The surface this binder covers is a mostly helical face of a hemerythrin domain-containing protein from Comamonadaceae, where charged side chains sit among leucine, isoleucine and methionine. The 66-residue minibinder lays two helices across it. All the structures and binding outcomes below come from computation, and none has been measured.

Target sequence: MDIFEALRLSHDTQRAMAMQILDTATQDPKRGELFTEFKRELGAHAAAEERWFYLPLIEHDSTMGLARHGMGEHHEMDELVAELEKLETASTEWLEHFRKLQEKVFHHLDDEEEDFFPVAKQKLEQGQQSELAVGYEEDFAKFRIDKEPVSSAEDD

Starting binder: RKLPVEQQLKIMKMFRSAVYPLYLKYKENNPDPDDDDYDPDGNNPDNGYDKMILRMIARLYKFFFN

Predicted complex (target, then binder):
Amino acid sequence: MDIFEALRLSHDTQRAMAMQILDTATQDPKRGELFTEFKRELGAHAAAEERWFYLPLIEHDSTMGLARHGMGEHHEMDELVAELEKLETASTEWLEHFRKLQEKVFHHLDDEEEDFFPVAKQKLEQGQQSELAVGYEEDFAKFRIDKEPVSSAEDD
Amino acid sequence: RKLPVEQQLKIMKMFRSAVYPLYLKYKENNPDPDDDDYDPDGNNPDNGYDKMILRMIARLYKFFFN
Repeated sequence: MDIFEALRLSHDTQRAMAMQILDTATQDPKRGELFTEFKRELGAHAAAEERWFYLPLIEHDSTMGLARHGMGEHHEMDELVAELEKLETASTEWLEHFRKLQEKVFHHLDDEEEDFFPVAKQKLEQGQQSELAVGYEEDFAKFRIDKEPVSSAEDD
Repeated sequence: RKLPVEQQLKIMKMFRSAVYPLYLKYKENNPDPDDDDYDPDGNNPDNGYDKMILRMIARLYKFFFN
């Protein structure tokens, strides 16, 4: 499994989770649980991706801009998550605001898959693509693990 | 000897936050870099100075994280 396949697994999970959240009724008790899992997936993916995908890309002039762009969008997602955390989960306002996050996430994931991955594939050697996947998966698993103190991720 | 996961995540957030101003500067100066009507006399946000800053941020991150 290479780094691009590893990243796509989380991308597909994020898309599925976001669509499940959009389908919740206002008073659905699962909405809060689904959002917690979505934040956990999103945060673990972004951190591991920055270390094992974007950090290597900065080393090349031709892909440096992609890394800057992707990390900038990760920050914008953090801001949207923080805004959602201030809203009552069981409200129509919350779901309307979540749709903004969902649209940002899908746009970001589509840009990566359609525009970033082909360029990065040309710059990363095949063996490197496999080594990056190992690092990504190990960190993703660690960052994904249950003790998700909002304080460490949200304390910025 | 490894940093706790919470500290690793905090370092990643700091790295992300340090890159964000460069992202904003690039967006302001390059609203559509593929547009053939783009004015090349405008500021180039990826000049040698901005590239040096971005690489320095990345090297500091690698040093402290690894």

Each mutant is built on and compared with the parent, meaning the best design up to that point. Replacements are always in the binder.

## Mutant 1: V5P

V5, early in the binder's first helix, rests against target K142 and F143. Binding with V5P is predicted to hold, and the starting design stays the parent.

Proline keeps the F143 contact but loses K142. It is probably tolerated because the first turn of a helix has little need for the backbone NH that proline lacks.

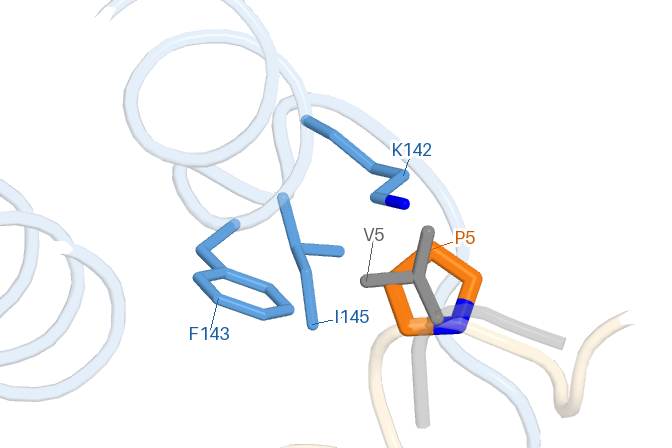
V5P near target K142, F143 and I145, with the old side chain gray, the new one orange and target residues blue. Here and below, any dashes link polar atoms that lie close in one sampled model; the description keeps to bonds found in a majority of the models.

## Mutant 2: V19L+L22I+Y23F+N66F

In the first helix, V19 touches target R68 and M71, and L22 touches R68. Y23 lies across target R68, H69, G72, E73 and E76, hydrogen bonding to E76. The terminal N66 grazes target R51. It seems from the prediction that this mutant binds far less strongly than the parent.

L19 keeps only M71, I22 still meets R68, and F66 reaches target R51 and W52. F23 covers the same residues as tyrosine but has no hydroxyl for E76, which bonds to binder Y20 instead. The missing hydroxyl is a plausible cost, though the other replacements may share the blame.

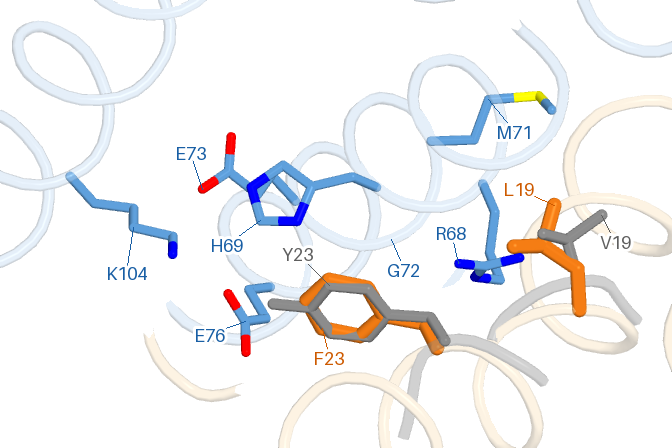
Y23F and V19L with target R68, H69, M71, G72, E73 and E76.

## Mutant 3: E6L+K13Q+R16Q+F65L

E6 touches target P149, and K13 brushes target D78. R16 lies against target H74 and H75 while forming salt bridges with E50 and D78. F65, in the second helix, leans on target R51. In the modelled complex, this mutant binds far less favorably than the parent.

It has no reliable placement on the target, so there are no new contacts to read. My first suspect is R16Q, since neutral glutamine cannot replace a cation between acidic side chains, but it is not tested alone.

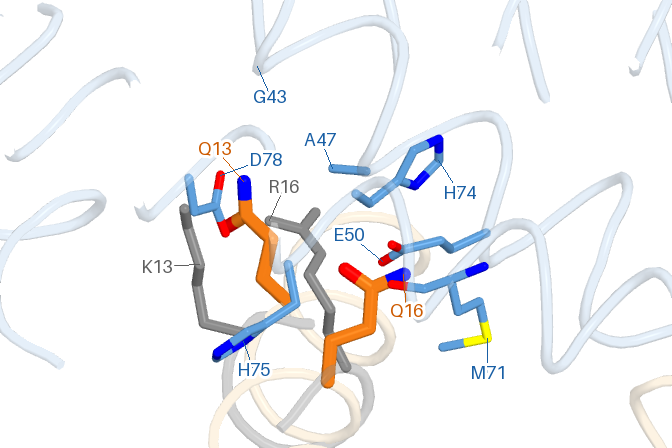
R16Q and K13Q laid onto the parent's pose, near target E50, H74, H75 and D78.

## Mutant 4: V5P+M12H+F15M+F64I

V5 touches target K142 and F143, M12 sits against target A47 and E50, and F15 only skims target M71. Binder F64 has no consistent target contact. Predicted engagement of the target intensifies, and this mutant becomes the parent.

H12 hydrogen bonds to target E50 and the backbone of A47, and also touches R51. M15 settles against target E50 and M71. P5 keeps valine's partners, and I64 stays off the interface. Histidine offers polar bonds that methionine could not, while flexible M15 may fit better than a rigid ring. Since V5P alone is neutral, the gain probably involves the other replacements, but their shares are unknown.

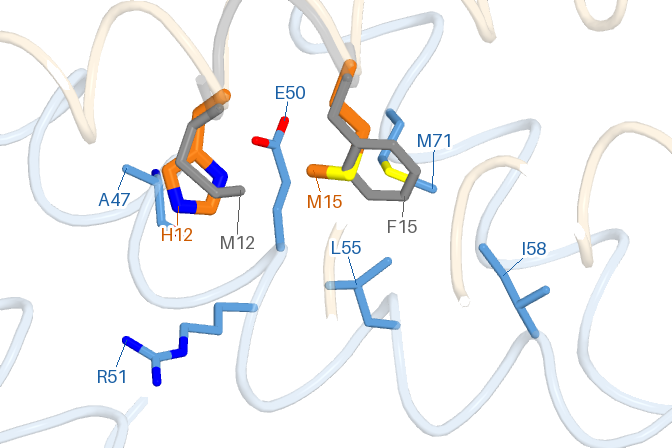
M12H and F15M with target A47, E50, R51 and M71.

## Mutant 5: K62L

K62, in the second helix, lies against target L55 and makes a salt bridge with target E59. K62L comes out as a predicted affinity loss.

Leucine touches target L55 and P56 but cannot pair with E59, which binder R59 picks up. Elsewhere, P5 loses target F143 and F65 loses its backbone hydrogen bond to target R51. Extra hydrophobic contact apparently does not make up for lysine's fit.

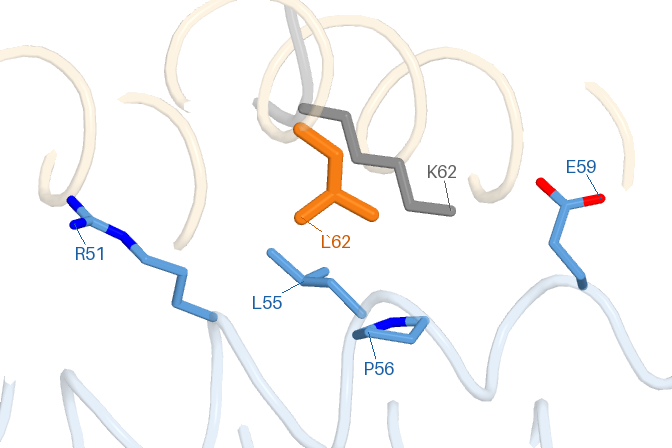
K62L with target R51, L55, P56 and E59.

## Mutant 6: K62R

This replaces the same lysine, beside target L55 and E59, with another cation. The thing to know about K62R is that it weakens the predicted interaction.

Arginine keeps both the L55 contact and the salt bridge, so local contacts do not explain the result. In the first helix, H12 loses its bond to the target A47 backbone, and M15 and R16 pack less against target E50. Both replacements at 62 disturb distant contacts, suggesting that lysine's shape helps seat the whole binder.

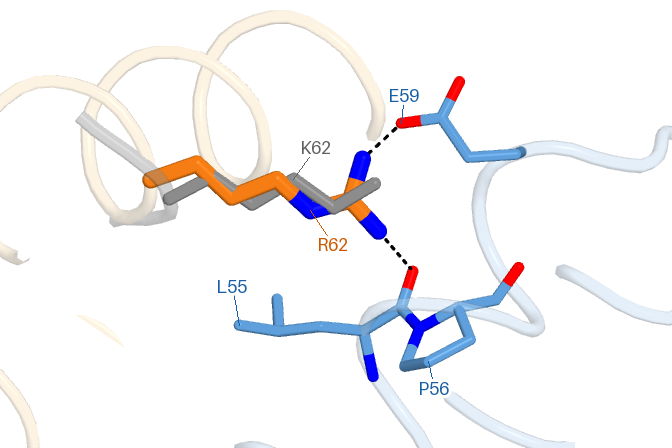
K62R with target L55, P56 and E59.

## Mutant 7: K2Y+R16Q+Y20K+N43S

K2 has no lasting target contact. R16 bridges target E50 and D78, Y20 covers target G72, H75 and E76, and the loop residue N43 hydrogen bonds to the backbone of target D61. Binding with these replacements is predicted to worsen sharply.

No dependable complex emerges. R16Q again appears in a large loss, which fits a need for its salt bridges, although removing the Y20 ring could matter as much.

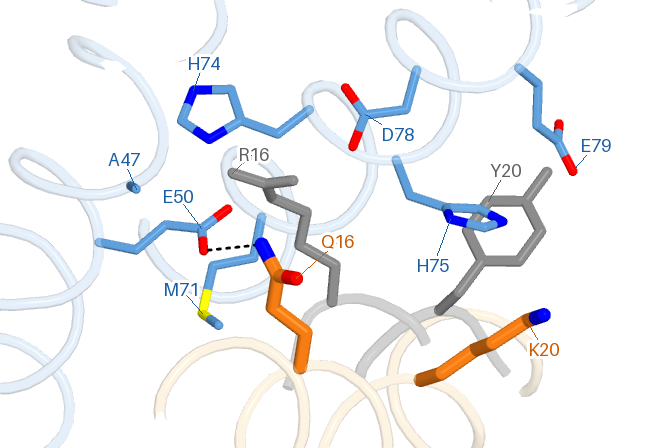
R16Q and Y20K near target E50, H74, H75, D78 and E79.

## Mutant 8: A18E

A18 is in the first helix and makes no regular contact with the target. This mutant seems, by the calculation, to bind far less strongly than the parent.

Its position on the target becomes uncertain, and no lost contact at 18 accounts for that. A larger, charged side chain might disturb the binder's own packing or be repelled by the target's acidic residues.

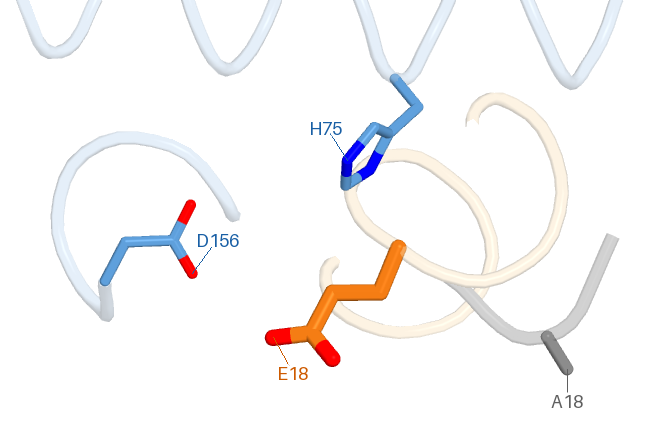
A18E laid onto the parent's pose, with target H75 and D156.

## Mutant 9: P5A+Y23F+K51R+F65L

P5 touches target K142 and F143, and Y23 hydrogen bonds to target E76. Binder K51 pairs with target D61 and lies against M64, while F65 meets target R51 through both packing and a backbone hydrogen bond. As modelled, this mutant binds much less favorably than the parent.

The binder finds no well-defined position. Y23F and F65L each recur from earlier large losses, so either could contribute, but neither is isolated.

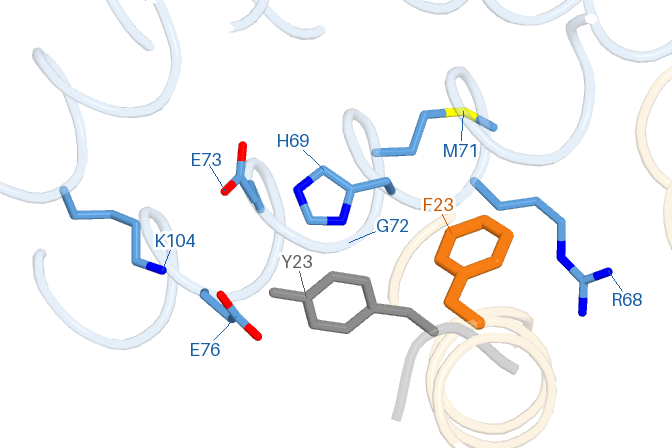
Y23F with target R68, H69, G72, E73 and E76.

## Mutant 10: Q8E+M15A+Y20R+A58V

Q8 touches target F143, M15 touches target E50 and M71, and Y20 covers target G72, H75 and E76. Binder A58 faces target I58. Computed engagement of the target wanes steeply.

The modelled arrangement is too uncertain to give contacts. Shortening M15 and trading the Y20 ring for arginine could both strip packing from the first helix, though I cannot separate them from the other changes.

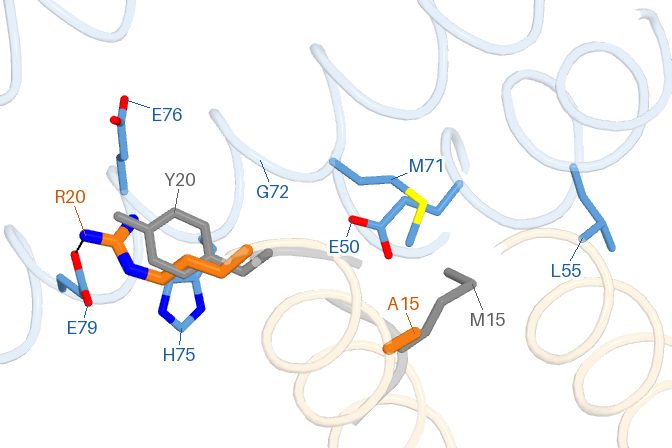
Y20R and M15A near target E50, M71, G72, H75 and E76.

## Mutant 11: Y26L+E28K+D37E+D39F

Y26 lies against target R68. E28, in the first helix, and D37 and D39, in the loop, have no persistent target contacts. The result is a large predicted affinity loss.

No trustworthy binding geometry is found. Leucine may be a poor substitute for a ring beside arginine, or the other replacements may upset the binder's own shape. The contacts do not settle it.

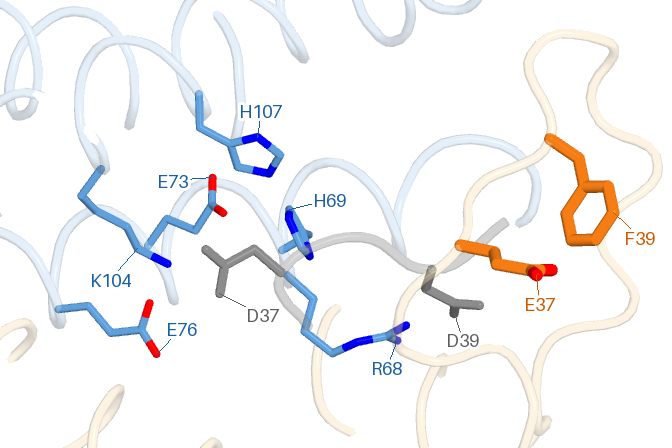
D37E and D39F laid onto the parent's pose, with target R68, H69, E73, E76, K104 and H107.

## Mutant 12: L9F+R16H+Y38W+A58R

L9 touches target F143 and V150, R16 bridges target E50 and D78, and binder A58 meets target I58. Y38, in the loop, has no stable target contact. Together, these replacements weaken the predicted interaction.

The binder shifts. H16 hydrogen bonds to target E50 and touches M71 and S152, but the salt bridges are gone. F9 merely grazes target S151, and P5 and Q8 leave F143. W38 reaches target L66 and F116, while R58 lies against target L55 and I58 and pairs with E59. These new contacts apparently fail to repay what the first helix gives up.

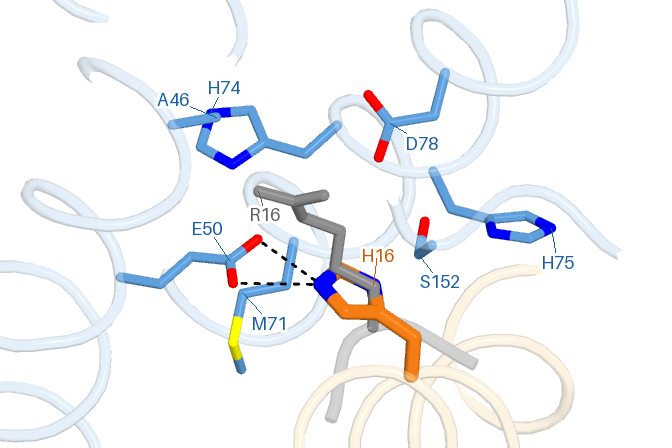
R16H with target E50, M71, H74, H75, D78 and S152.

## Mutant 13: Y23L

Y23 spans target R68, H69, G72, E73 and E76, with its hydroxyl bonded to E76. Binding with Y23L is expected to worsen greatly.

Leucine touches target R68, M71 and G72, giving up H69, E73 and E76. Farther away, H12 loses its bond to the target A47 backbone. This single replacement shows that the position matters. Tyrosine probably suits it because a flat ring can lie over glycine while the hydroxyl reaches the acid. Both Y23F mutants fit that reading.

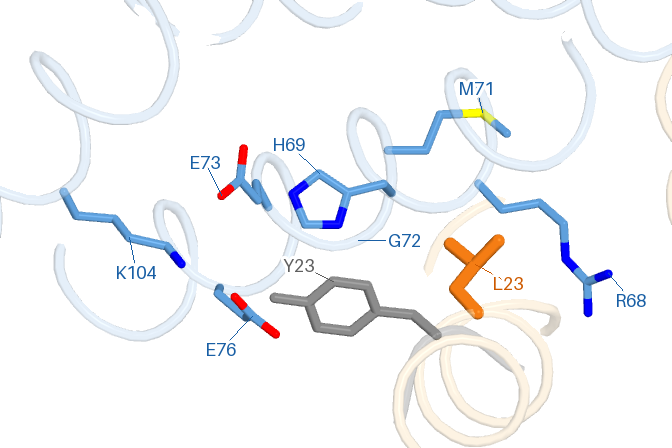
Y23L with target R68, H69, M71, G72, E73 and E76.

## Mutant 14: F65H

F65 rests on target R51 and hydrogen bonds to it through the backbone. By prediction, this mutant appears to bind far less strongly than the parent.

No convincing complex is produced. Histidine is smaller and more polar, so it may pack poorly against the arginine or within the binder.

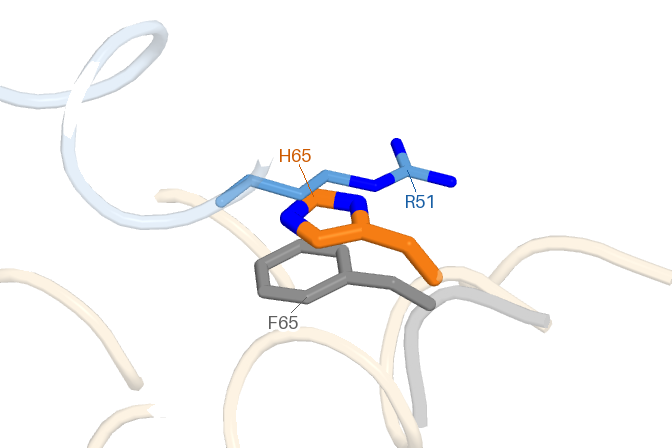
F65H laid onto the parent's pose, beside target R51.

## Mutant 15: F65Y

Here the same ring beside target R51 gains a hydroxyl. In the computed complex, F65Y binds far less favorably than the parent.

Again the placement is unreliable, so the contacts offer no explanation. Taken with histidine and the leucine-containing mutants, this suggests the position needs both the size and the nonpolar character of phenylalanine.

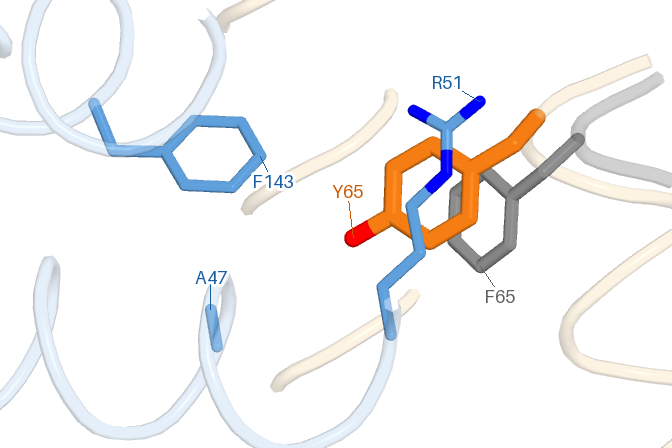
F65Y with target A47, R51 and F143.

## Mutant 16: K51A

Binder K51, in the second helix, forms a salt bridge with target D61 and lies against target M64. Modelled engagement of the target intensifies with K51A, which becomes the parent.

Alanine keeps the M64 contact and drops the salt bridge, so no new contact at this position explains the gain. Binder R55 already pairs with D61, which may make lysine redundant. Alanine also favors a helix and has no long side chain to immobilize.

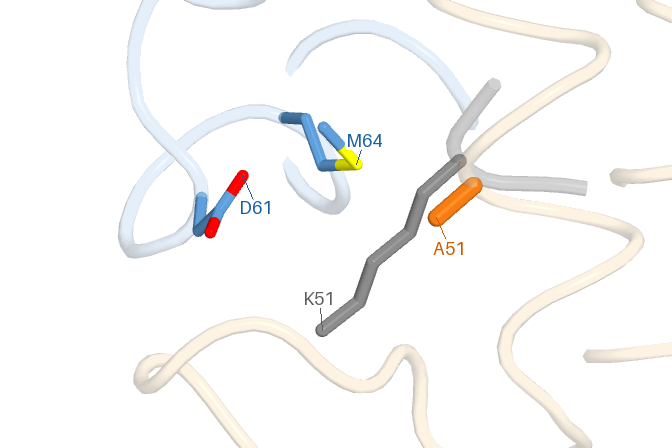
K51A with target D61 and M64.

## Mutant 17: S17Q+K27E+Y38T+A58W

S17 hydrogen bonds to target H75, K27 pairs with target E76, Y38 now touches target G65, and binder A58 meets target I58. The combination gives a predicted affinity loss.

Q17 hardly reaches H75, E27 trades the salt bridge for a hydrogen bond to target H69, and T38 leaves the interface. W58 spreads over target Y54, L55 and I58, but H12 loses its bond to the target A47 backbone and M15 loses target M71. The charge reversal near E76 or the bulk at 58 could each be responsible.

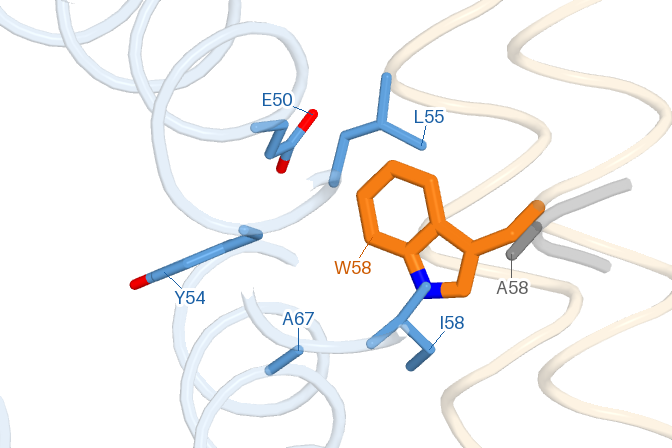
A58W with target E50, Y54, L55, I58 and A67.

## What the target wants

The best design is mutant 16, carrying V5P+M12H+F15M+K51A+F64I, and it is predicted to bind far better than the starting design, with a confidently modelled interface.

Final binder: RKLPPEQQLKIHKMMRSAVYPLYLKYKENNPDPDDDDYDPDGNNPDNGYDAMILRMIARLYKFIFN

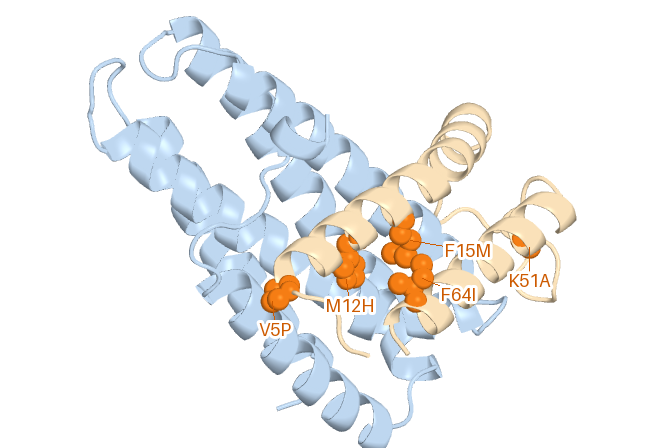
The final complex, with the target pale blue, the binder pale orange and the side chains that differ from the start as orange spheres.

The predictions favor a first helix that combines packing with well-placed polar groups. The clearest case is tyrosine at 23, lying over target G72 and bonding to E76. Arginine at 16, between target E50 and D78, and the Y20 ring against target H75 also look worth keeping, although they change only in combinations. H12 and M15 are favored as part of a set, giving hydrogen bonds at target A47 and E50 and flexible packing on M71. Position 5, by target F143, accepts valine or proline.

On the second helix, the predictions favor alanine at 51 against target M64, with binder R55 left to pair with target D61, and lysine at 62 across target L55 and E59. Phenylalanine should stay at 65, even though it is not among the final model's steady contacts.

They argue against glutamate at 18 and against assuming that conservative swaps such as K62R or F65Y are safe. Bigger side chains at 58 appear only in losing combinations, and extra contacts there or at 62 bring no predicted gain when the first helix loses contacts of its own.